The target is a DUF5678 domain-containing protein from an unclassified Leptolyngbya: MSVSQERLNYPSAEVLAYMEQQAEEFEKMRSQLVKTHLGQYVWFESGQVLDADKDFEALAIRVCQEDENRPLFIKKVLLQDPHLIVRTPFR

The starting binder is a nanobody, numbered sequentially along its chain: QVQLQESGGGLVQAGGSLRLSCAVSGIIFSEAFLYWYRQAPGKQRELVAIITPSLIIKYADSAKGRFTISRDNTKNTVYLQMDNLKPEDTAVYYCNALYEGLKYWGQGTQVTVSS

Folding the sequences together gives this model.
């Protein structure tokens, strides 16, 4: 067990920066992602799709069965994000 | 700030029952995936149960038929009803919430089942 498993229940600046970096990298790849994953939720990290599913809850169950405390960037692949509705922090 | 606070642990004789509660604040509870994990001394933490926002429920094999996970979105609380407890159920039980891509952990509550 490592000290990193004793997570604070408040997002650190490092976690927020990680999530912003994933959102930026996702946006750079959106045109490619829509060719293969349109309408799917993807677990995305640093340019790679680690897992995907049309059913968000099915994806989340699979990803969270592993005992990892790292931040998870999961986002639905669309041609463009909804303009006026930001209901998830997954950019 | 997100807070998860477990309660309801304690010492119980084998065959007994306990009900764990976890009160959650700082998130939109109805959108969170809620989990119970446990960790016995010298063992790795293991999943016990999951309940999703749409009320899909999954149990680990060790919990099926004896444990029941539930949630009350009006009280921002997830529960674990544990029946027919066995000494091997002795562990620290943790609630966990997945919300907006991040996992949040409680501090844990001790459950001790005497033979």
């Amino acid at each position: 067990m490592s000290v990193s498993q004793e997570r604070l229940n408040y997002p650190s600046a490092e976690v927020l920066a990680y999530m912003e970096q994933q959102a930026e990298e996702f946006e750079k790849m959106r045109s490619q992602l829509v060719k293969t994953h349109l309408g799917q939720y993807v677990w995305f990290e640093s340019g790679q799709v680690l897992d995907a599913d049309k059913d968000f809850e099915a994806l989340a169950i699979r990803v969270c069965q592993e005992d990892e405390n790292r931040p998870l960037f999961i986002k639905k692949v669309l041609l463009q994000d909804p303009h006026l509705i930001v209901r998830t922090p997954f950019r | 700030q997100v807070q998860l606070q477990e309660s309801g642990g304690g010492l119980v004789q084998a065959g007994g029952s306990l009900r764990l509660s976890c009160a959650v604040s700082g998130i939109i509870f109805s959108e969170a995936f809620l989990y119970w994990y446990r960790q016995a001394p010298g063992k790795q933490r293991e999943l016990v149960a999951i309940i999703t926002p749409s009320l899909i429920i999954k149990y680990a094999d060790s919990a099926k038929g004896r444990f029941t996970i539930s949630r009350d979105n009006t009280k921002n609380t997830v529960y674990l009803q544990m029946d027919n407890l066995k000494p091997e159920d002795t562990a620290v039980y943790y609630c966990n919430a997945l919300y907006e891509g991040l996992k949040y952990w409680g501090q844990g509550t001790q459950v001790t089942v005497s033979s």

All structures and outcomes here are computed predictions, and none has been measured in the lab.

The binder's Glu100, in the CDR3 loop, rests against the target's Pro89 and Phe90. Should E100F count as a downgrade from the starting design, our first parent? No, it is predicted to be a lateral move, and the parent stays. The new ring keeps only the Pro89 contact, so the extra hydrophobic surface seems to go unused.

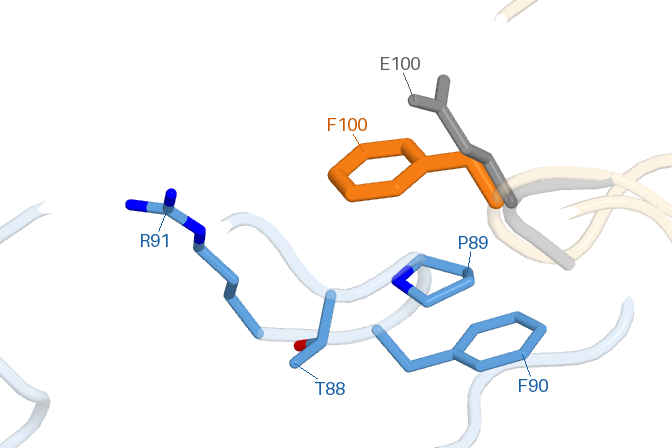
E100F beside target Pro89 and Phe90, with the old side chain in gray, the new one in orange and target residues in blue. The close-ups each come from a single predicted structure, whose polar contacts are dashed; the text goes by what most predictions agree on, which may be fewer bonds.

The next step combines P53K, L98N and K103H. In CDR2, Pro53 grazes target Glu57. In CDR3, Leu98 sits on target Cys64, while Lys103 lies against target Glu68 and hydrogen-bonds to its backbone. Does this trio make the nanobody bind better? No, predicted binding is far worse. No reliable pose emerges, and the blame can't be divided among the swaps.

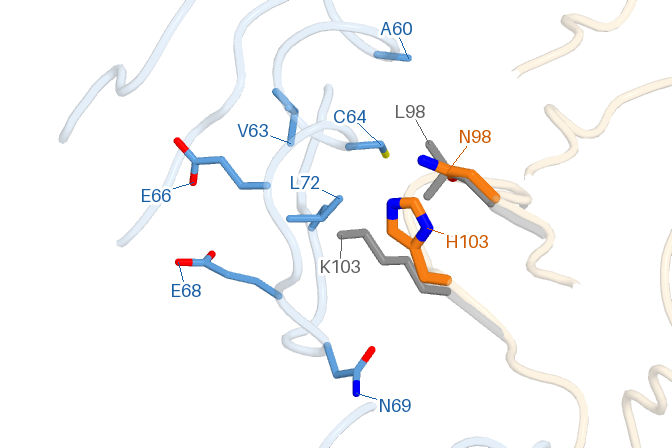
K103H and L98N, laid onto the parent's pose, near target Cys64, Glu68 and Leu72.

Now P53K comes with L98V and G101A, changing the same neighbors of target Glu57 and Cys64, plus a glycine whose backbone hydrogen-bonds to that of target Leu72. Does the set improve binding, or is it a liability? It is predicted to be a large liability. The binder can't be placed with confidence, and although this step shares P53K with the last, neither isolates it.

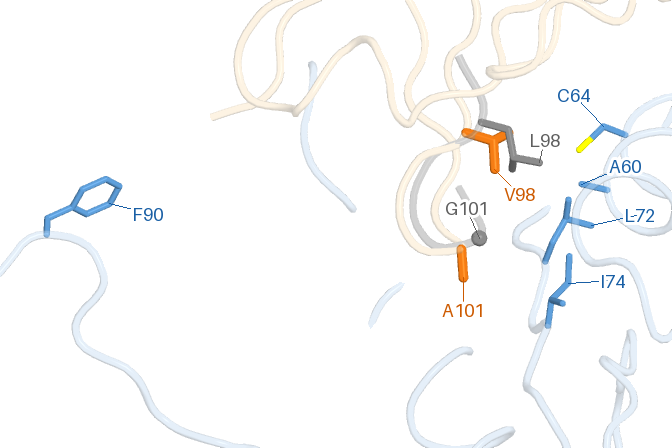
G101A and L98V with target Ala60, Cys64, Leu72 and Ile74.

The binder's Leu102, in CDR3, nestles against target Pro11 and Pro71. Does the L102N variant bind less well than the parent? Yes, less well, according to the prediction. Its pose is uncertain, but a polar amide is probably a poor substitute for leucine against nonpolar proline rings.

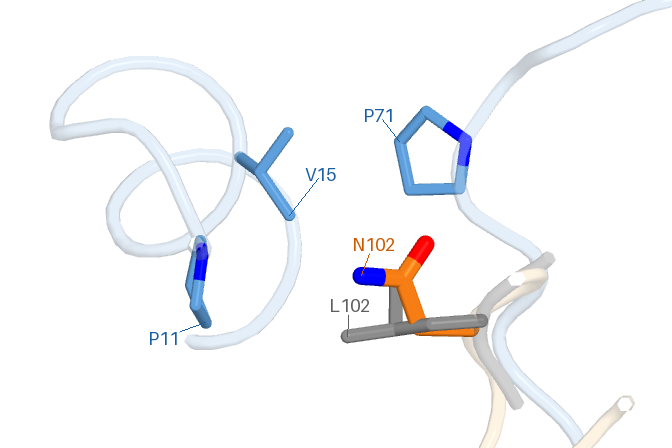
L102N among target Pro11, Val15 and Pro71.

L98F puts an aromatic ring in place of the CDR3 leucine that touches target Cys64. Is that a downgrade? No, it is a predicted upgrade, and it becomes the parent. Phe98 keeps Cys64 and also reaches target Leu72, while the binder's Lys58 picks up target Ile61. The broader side chain likely fills the hydrophobic space between the target's helix and the following loop more completely.

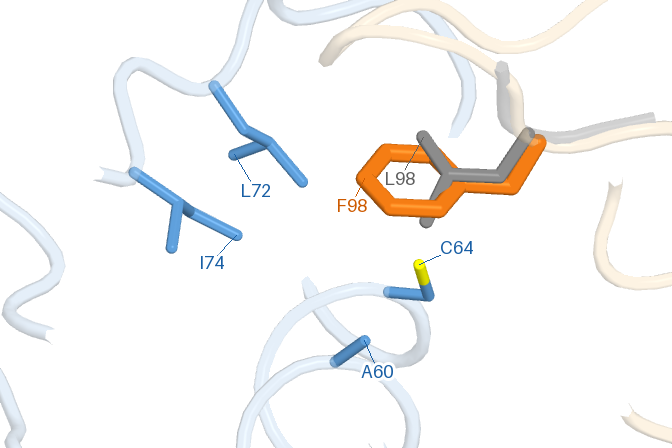
L98F with target Ala60, Cys64, Leu72 and Ile74.

The binder's Gly101 holds target Leu72 through a backbone hydrogen bond. Does giving it a side chain, with G101L, strengthen binding? No, predicted binding stays about the same, and the parent is unchanged.

The pose shifts, and Leu101 trades that bond for contact with target Phe56 and Ile74. Binder Leu47 and Ile50 meet target Gln65, but binder Val2 loses its backbone bond to target Asn9, and Leu102 leaves target Val15 and Pro71. The gains and losses may simply cancel.

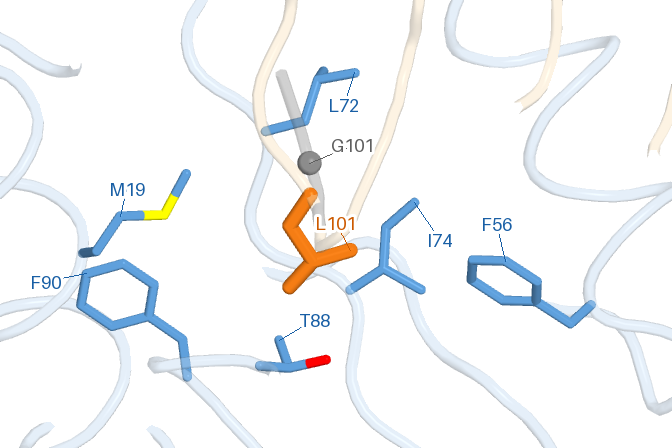
G101L with target Met19, Phe56, Leu72 and Ile74.

F98G, G101A and Y104Q all fall in CDR3, where Phe98 covers target Cys64 and Leu72, Gly101 bonds to that leucine's backbone, and Tyr104 leans on target Asn9. Do these swaps help, or are they a liability? They are a severe liability in the prediction, with no dependable pose. Removing the Phe98 ring plausibly leaves a hole, though the other swaps may contribute.

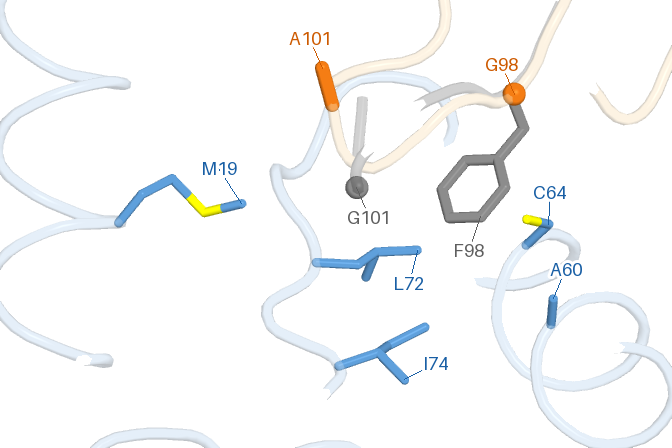
G101A and F98G, laid onto the parent's pose, near target Ala60, Cys64 and Leu72.

G101L returns, again replacing the glycine bonded to target Leu72, alongside L55G and K58H in CDR2. Leu55 has no lasting contact with the target, and Lys58 touches target Ile61. Does this variant bind less well than the parent? No, it is predicted to bind better, and all three swaps carry forward.

In a shifted pose, His58 keeps Ile61 and adds packing and a hydrogen bond with target Gln65, while Leu101 meets target Phe56, Ile74 and Phe90. Binder Leu47, Leu102 and Lys103 gain target Gln65, Phe90 and Leu72, respectively, as the binder's N-terminus loses contacts. Since G101L alone is neutral, the gain seems to need at least one CDR2 swap. The histidine's hydrogen bond is a plausible contributor, but it isn't isolated.

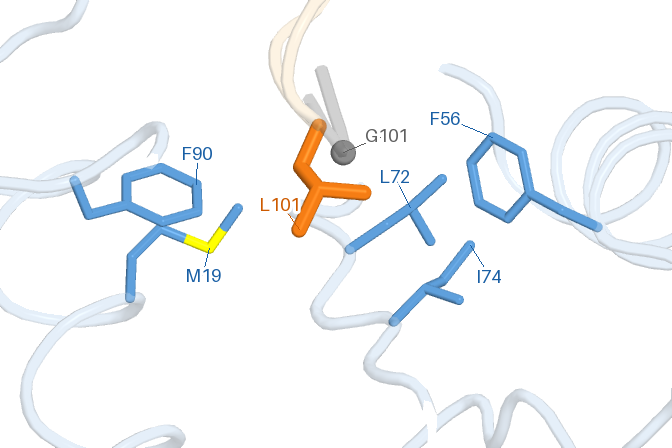
G101L with target Met19, Phe56, Ile74 and Phe90.

The binder's Lys103 now lies along target Glu68 and Leu72 and hydrogen-bonds to the Glu68 backbone. Should K103Y be considered a downgrade? Yes, a predicted downgrade. Tyrosine touches both residues and adds target Cys64, but the hydrogen bond is gone, as are Leu47's contact with target Gln65 and Leu102's with target Phe90. A flexible, positively charged donor probably suits this acidic loop better than a ring does.

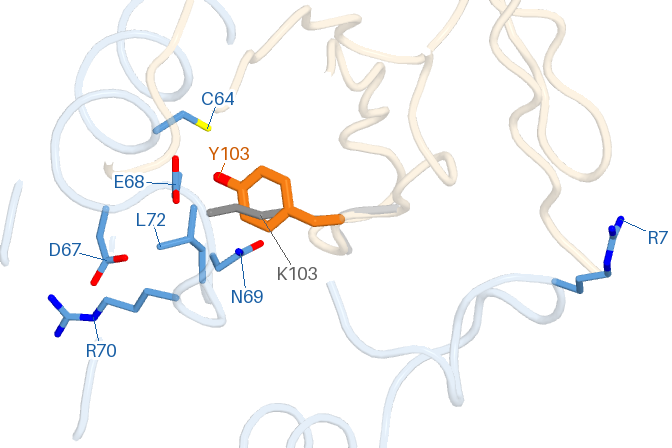
K103Y with target Cys64, Asp67, Glu68 and Leu72.

Back in CDR2, Pro53 only brushes target Glu57. Does P53H make the nanobody bind better? No, it is predicted to bind worse. Yet His53 hydrogen-bonds to Glu57 and reaches target Phe90, and binder Leu102 gains target Met19, so the contacts don't explain the result. Proline's rigidity may help hold the loop in shape.

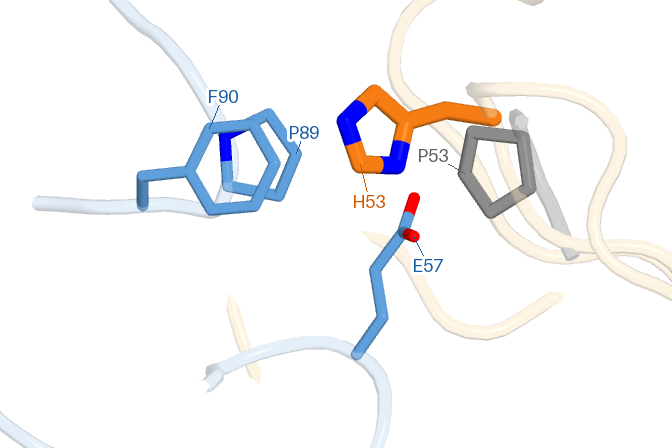
P53H with target Glu57, Pro89 and Phe90.

F98W enlarges the binder's ring that sits on target Cys64 and Leu72. Does it improve binding, or is it a liability? Neither: it is predicted to be neutral, so phenylalanine stays. Trp98 keeps both contacts and spreads onto target Phe56, Ala60 and Ile74, while binder Leu47 loses target Gln65. The patch apparently has room for a larger aromatic, but phenylalanine may already capture most of the benefit.

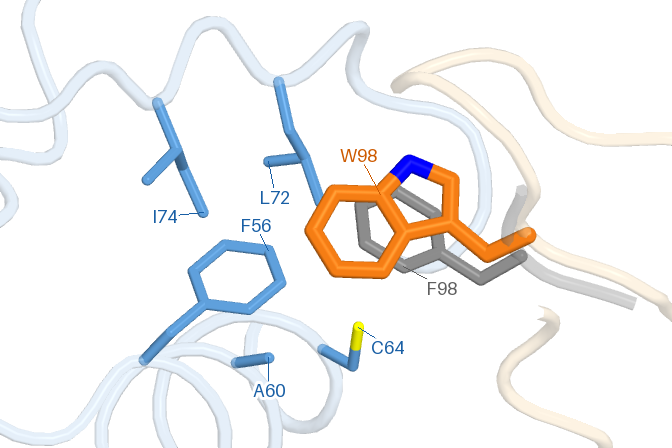
F98W with target Phe56, Ala60, Cys64, Leu72 and Ile74.

Next come I56F, E100V and L101A. The binder's Ile56, in CDR2, skims target Glu57 and Ile61; Glu100 touches target Pro89; and Leu101 sits against target Phe56, Ile74 and Phe90. Does the variant bind less well than the parent? Yes, far less well by prediction, and with no trustworthy pose. Trimming Leu101 could leave that hydrophobic patch uncovered, but its effect can't be separated from the others.

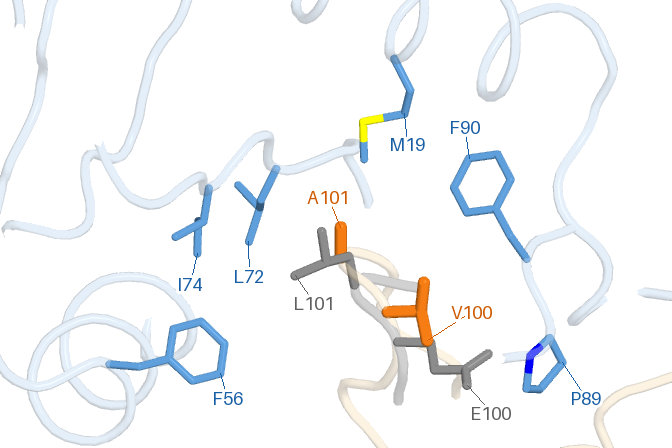
L101A and E100V with target Phe56, Ile74, Pro89 and Phe90.

At the end of CDR3, Tyr104 rests on target Asn9. Is Y104T a downgrade from the parent? Yes, it is computed to be one. Threonine still touches Asn9, but binder Leu102 loses target Phe90. A short, branched side chain may support this end of the loop less well.

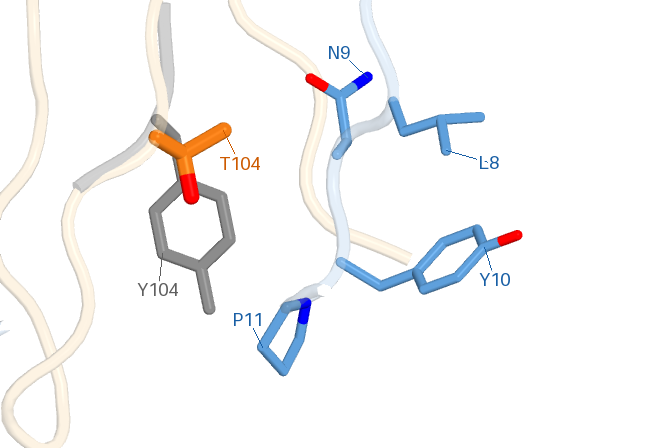
Y104T with target Leu8, Asn9, Tyr10 and Pro11.

Y104M replaces that same tyrosine on target Asn9 with a long, flexible side chain. Does binding go up? No, the prediction is about the same, and tyrosine stays. In a shifted pose, Met104 just grazes target Leu8, and binder Trp105 loses its backbone bond to Asn9. New contacts may compensate: Phe98 reaches target Ala60, and Lys103 hydrogen-bonds to the backbone of target Val63.

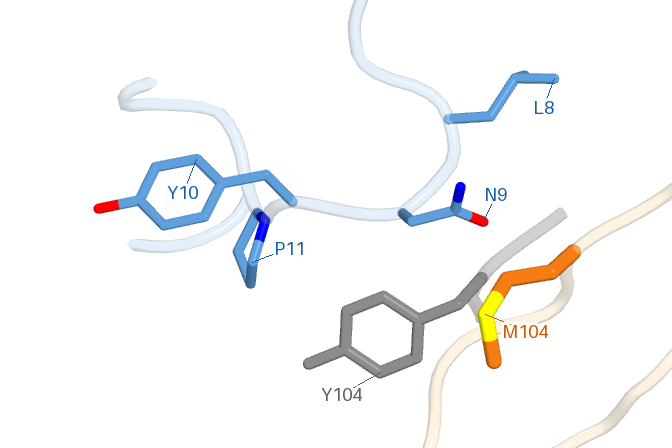
Y104M with target Leu8, Asn9, Tyr10 and Pro11.

I50L and T52S in CDR2 arrive with L101F in CDR3. Ile50 lightly touches target Ile61 and Gln65, Thr52 hydrogen-bonds to target Glu57 and presses against it and Ile61, and Leu101 covers target Phe56, Ile74 and Phe90. Are these conservative swaps an improvement or a liability? A major liability, the prediction says.

Leu50 sits more firmly on its partners, but Ser52 retains only the hydrogen bond, Phe101 misses Phe90, and binder His58 lets go of Gln65 entirely. Those losses could outweigh the packing gained elsewhere, though no single swap can be blamed.

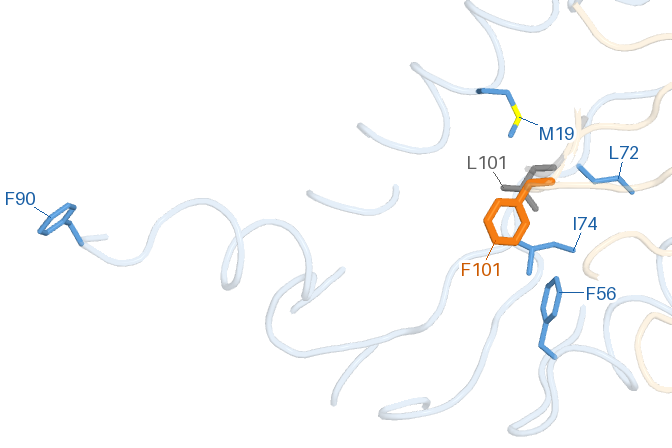
L101F with target Met19, Phe56, Ile74 and Phe90.

Y104R puts a positive charge where the binder's tyrosine meets target Asn9. Does this variant bind less well than the parent? Yes, its predicted binding is weaker. Arg104 still touches Asn9, but across the interface His58 loses its hydrogen bond to target Gln65. Since methionine is tolerated, the trouble may be arginine's charge more than the missing ring.

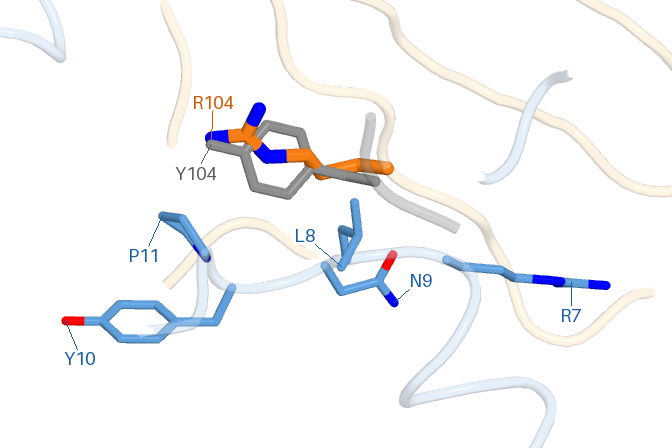
Y104R with target Arg7, Leu8, Asn9 and Tyr10.

E100K reverses the charge of the CDR3 glutamate that touches target Pro89. Should we call it a downgrade? No, it is essentially a lateral move in the prediction, and the parent stays. Lys100 makes no stable contact, and binder Leu102 and Lys103 slip off target Phe90 and Leu72, respectively. Together with E100F, this suggests that the side chain at position 100 contributes little.

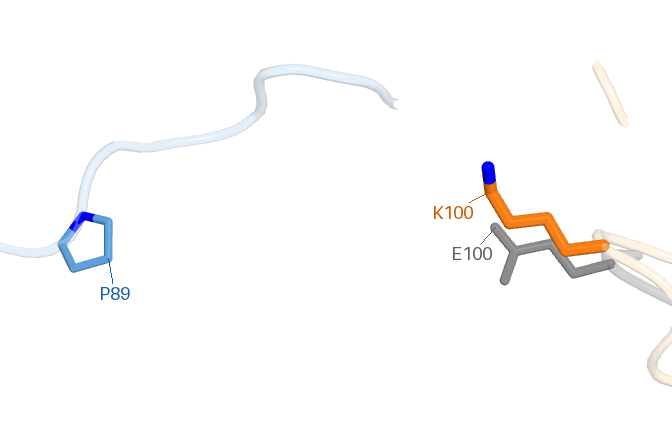
E100K beside target Pro89.

Y104V puts a small hydrophobic residue in place of the tyrosine on target Asn9. Does the nanobody bind better for it? No, it is predicted to bind worse. Val104 touches target Leu8 instead, Trp105 loses its backbone bond to Asn9, and Lys103 leaves target Leu72. Methionine loses the same bond at no overall cost, so the short, beta-branched shape that valine shares with threonine is a likelier explanation.

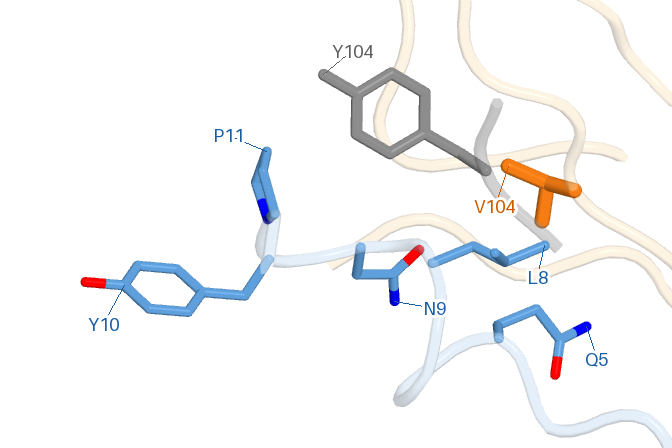
Y104V with target Leu8, Asn9, Tyr10 and Pro11.

The binder's Tyr35, in CDR1, touches target Cys64 in the starting design but has no consistent partner in the current parent. Does Y35I improve binding, or is it a liability? It improves predicted binding, and the swap is kept. Ile35 and the framework's Leu47 both settle against Cys64, although Lys103 loses target Leu72. A compact, nonpolar side chain probably lets this face of the nanobody fit the target's helix more closely.

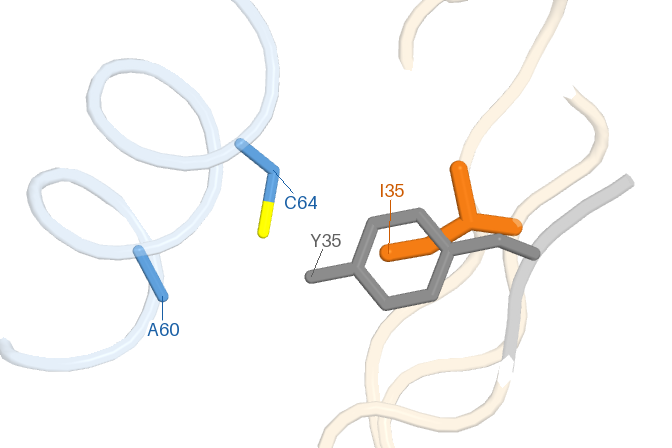
Y35I with target Ala60 and Cys64.

The best design overall carries Y35I, L55G, K58H, L98F and G101L, has a confidently modelled interface, and is predicted to bind far better than the start: QVQLQESGGGLVQAGGSLRLSCAVSGIIFSEAFLIWYRQAPGKQRELVAIITPSGIIHYADSAKGRFTISRDNTKNTVYLQMDNLKPEDTAVYYCNAFYELLKYWGQGTQVTVSS

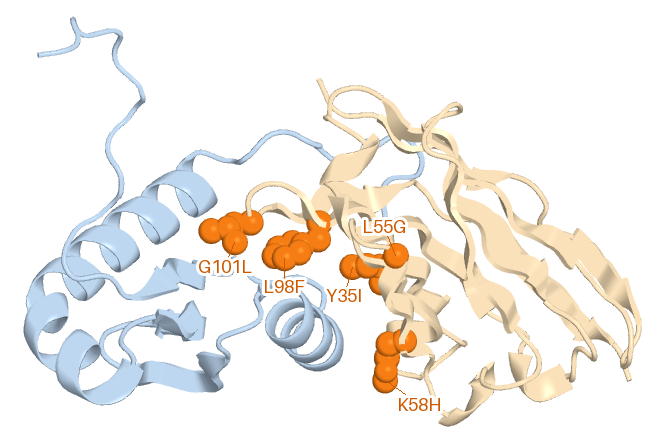
The final complex, with the target in pale blue, the binder in pale orange and the side chains that differ from the start as orange spheres.

So what does this target want from a binder? The predictions favor well-fitted hydrophobic side chains over its helix face at Phe56, Ala60 and Cys64, and over nearby Leu72 and Ile74. On the binder, that means an aromatic at 98, where phenylalanine is enough, and a compact isoleucine at 35, supported by Phe33, Leu47 and Ile50. Leu101 extends the cover to target Met19, Phe56 and Ile74, though it brings no predicted gain alone.

Around that core, the favored design makes hydrogen bonds. Binder Thr52 and Ser54 hold target Glu57, His58 holds target Gln65, and Lys103 reaches the backbone of target Asp67 and Glu68. From the framework, Tyr37 bonds to the backbone of target Cys64, and the Trp105 backbone bonds to target Asn9. The predictions also favor keeping the binder's Pro53, a nonpolar Leu102 against target Pro11, and a large, uncharged tyrosine or methionine at 104, while position 100 tolerates very different residues.

They disfavor histidine at 53, asparagine at 102, tyrosine at 103, and short, branched or positively charged residues at 104. Every combination that shrinks 98 or 101 also fares far worse, though other swaps accompany each. Extra contacts alone are a poor guide, since at 53, 98 and 103 a side chain can touch more of the target with no gain in predicted binding.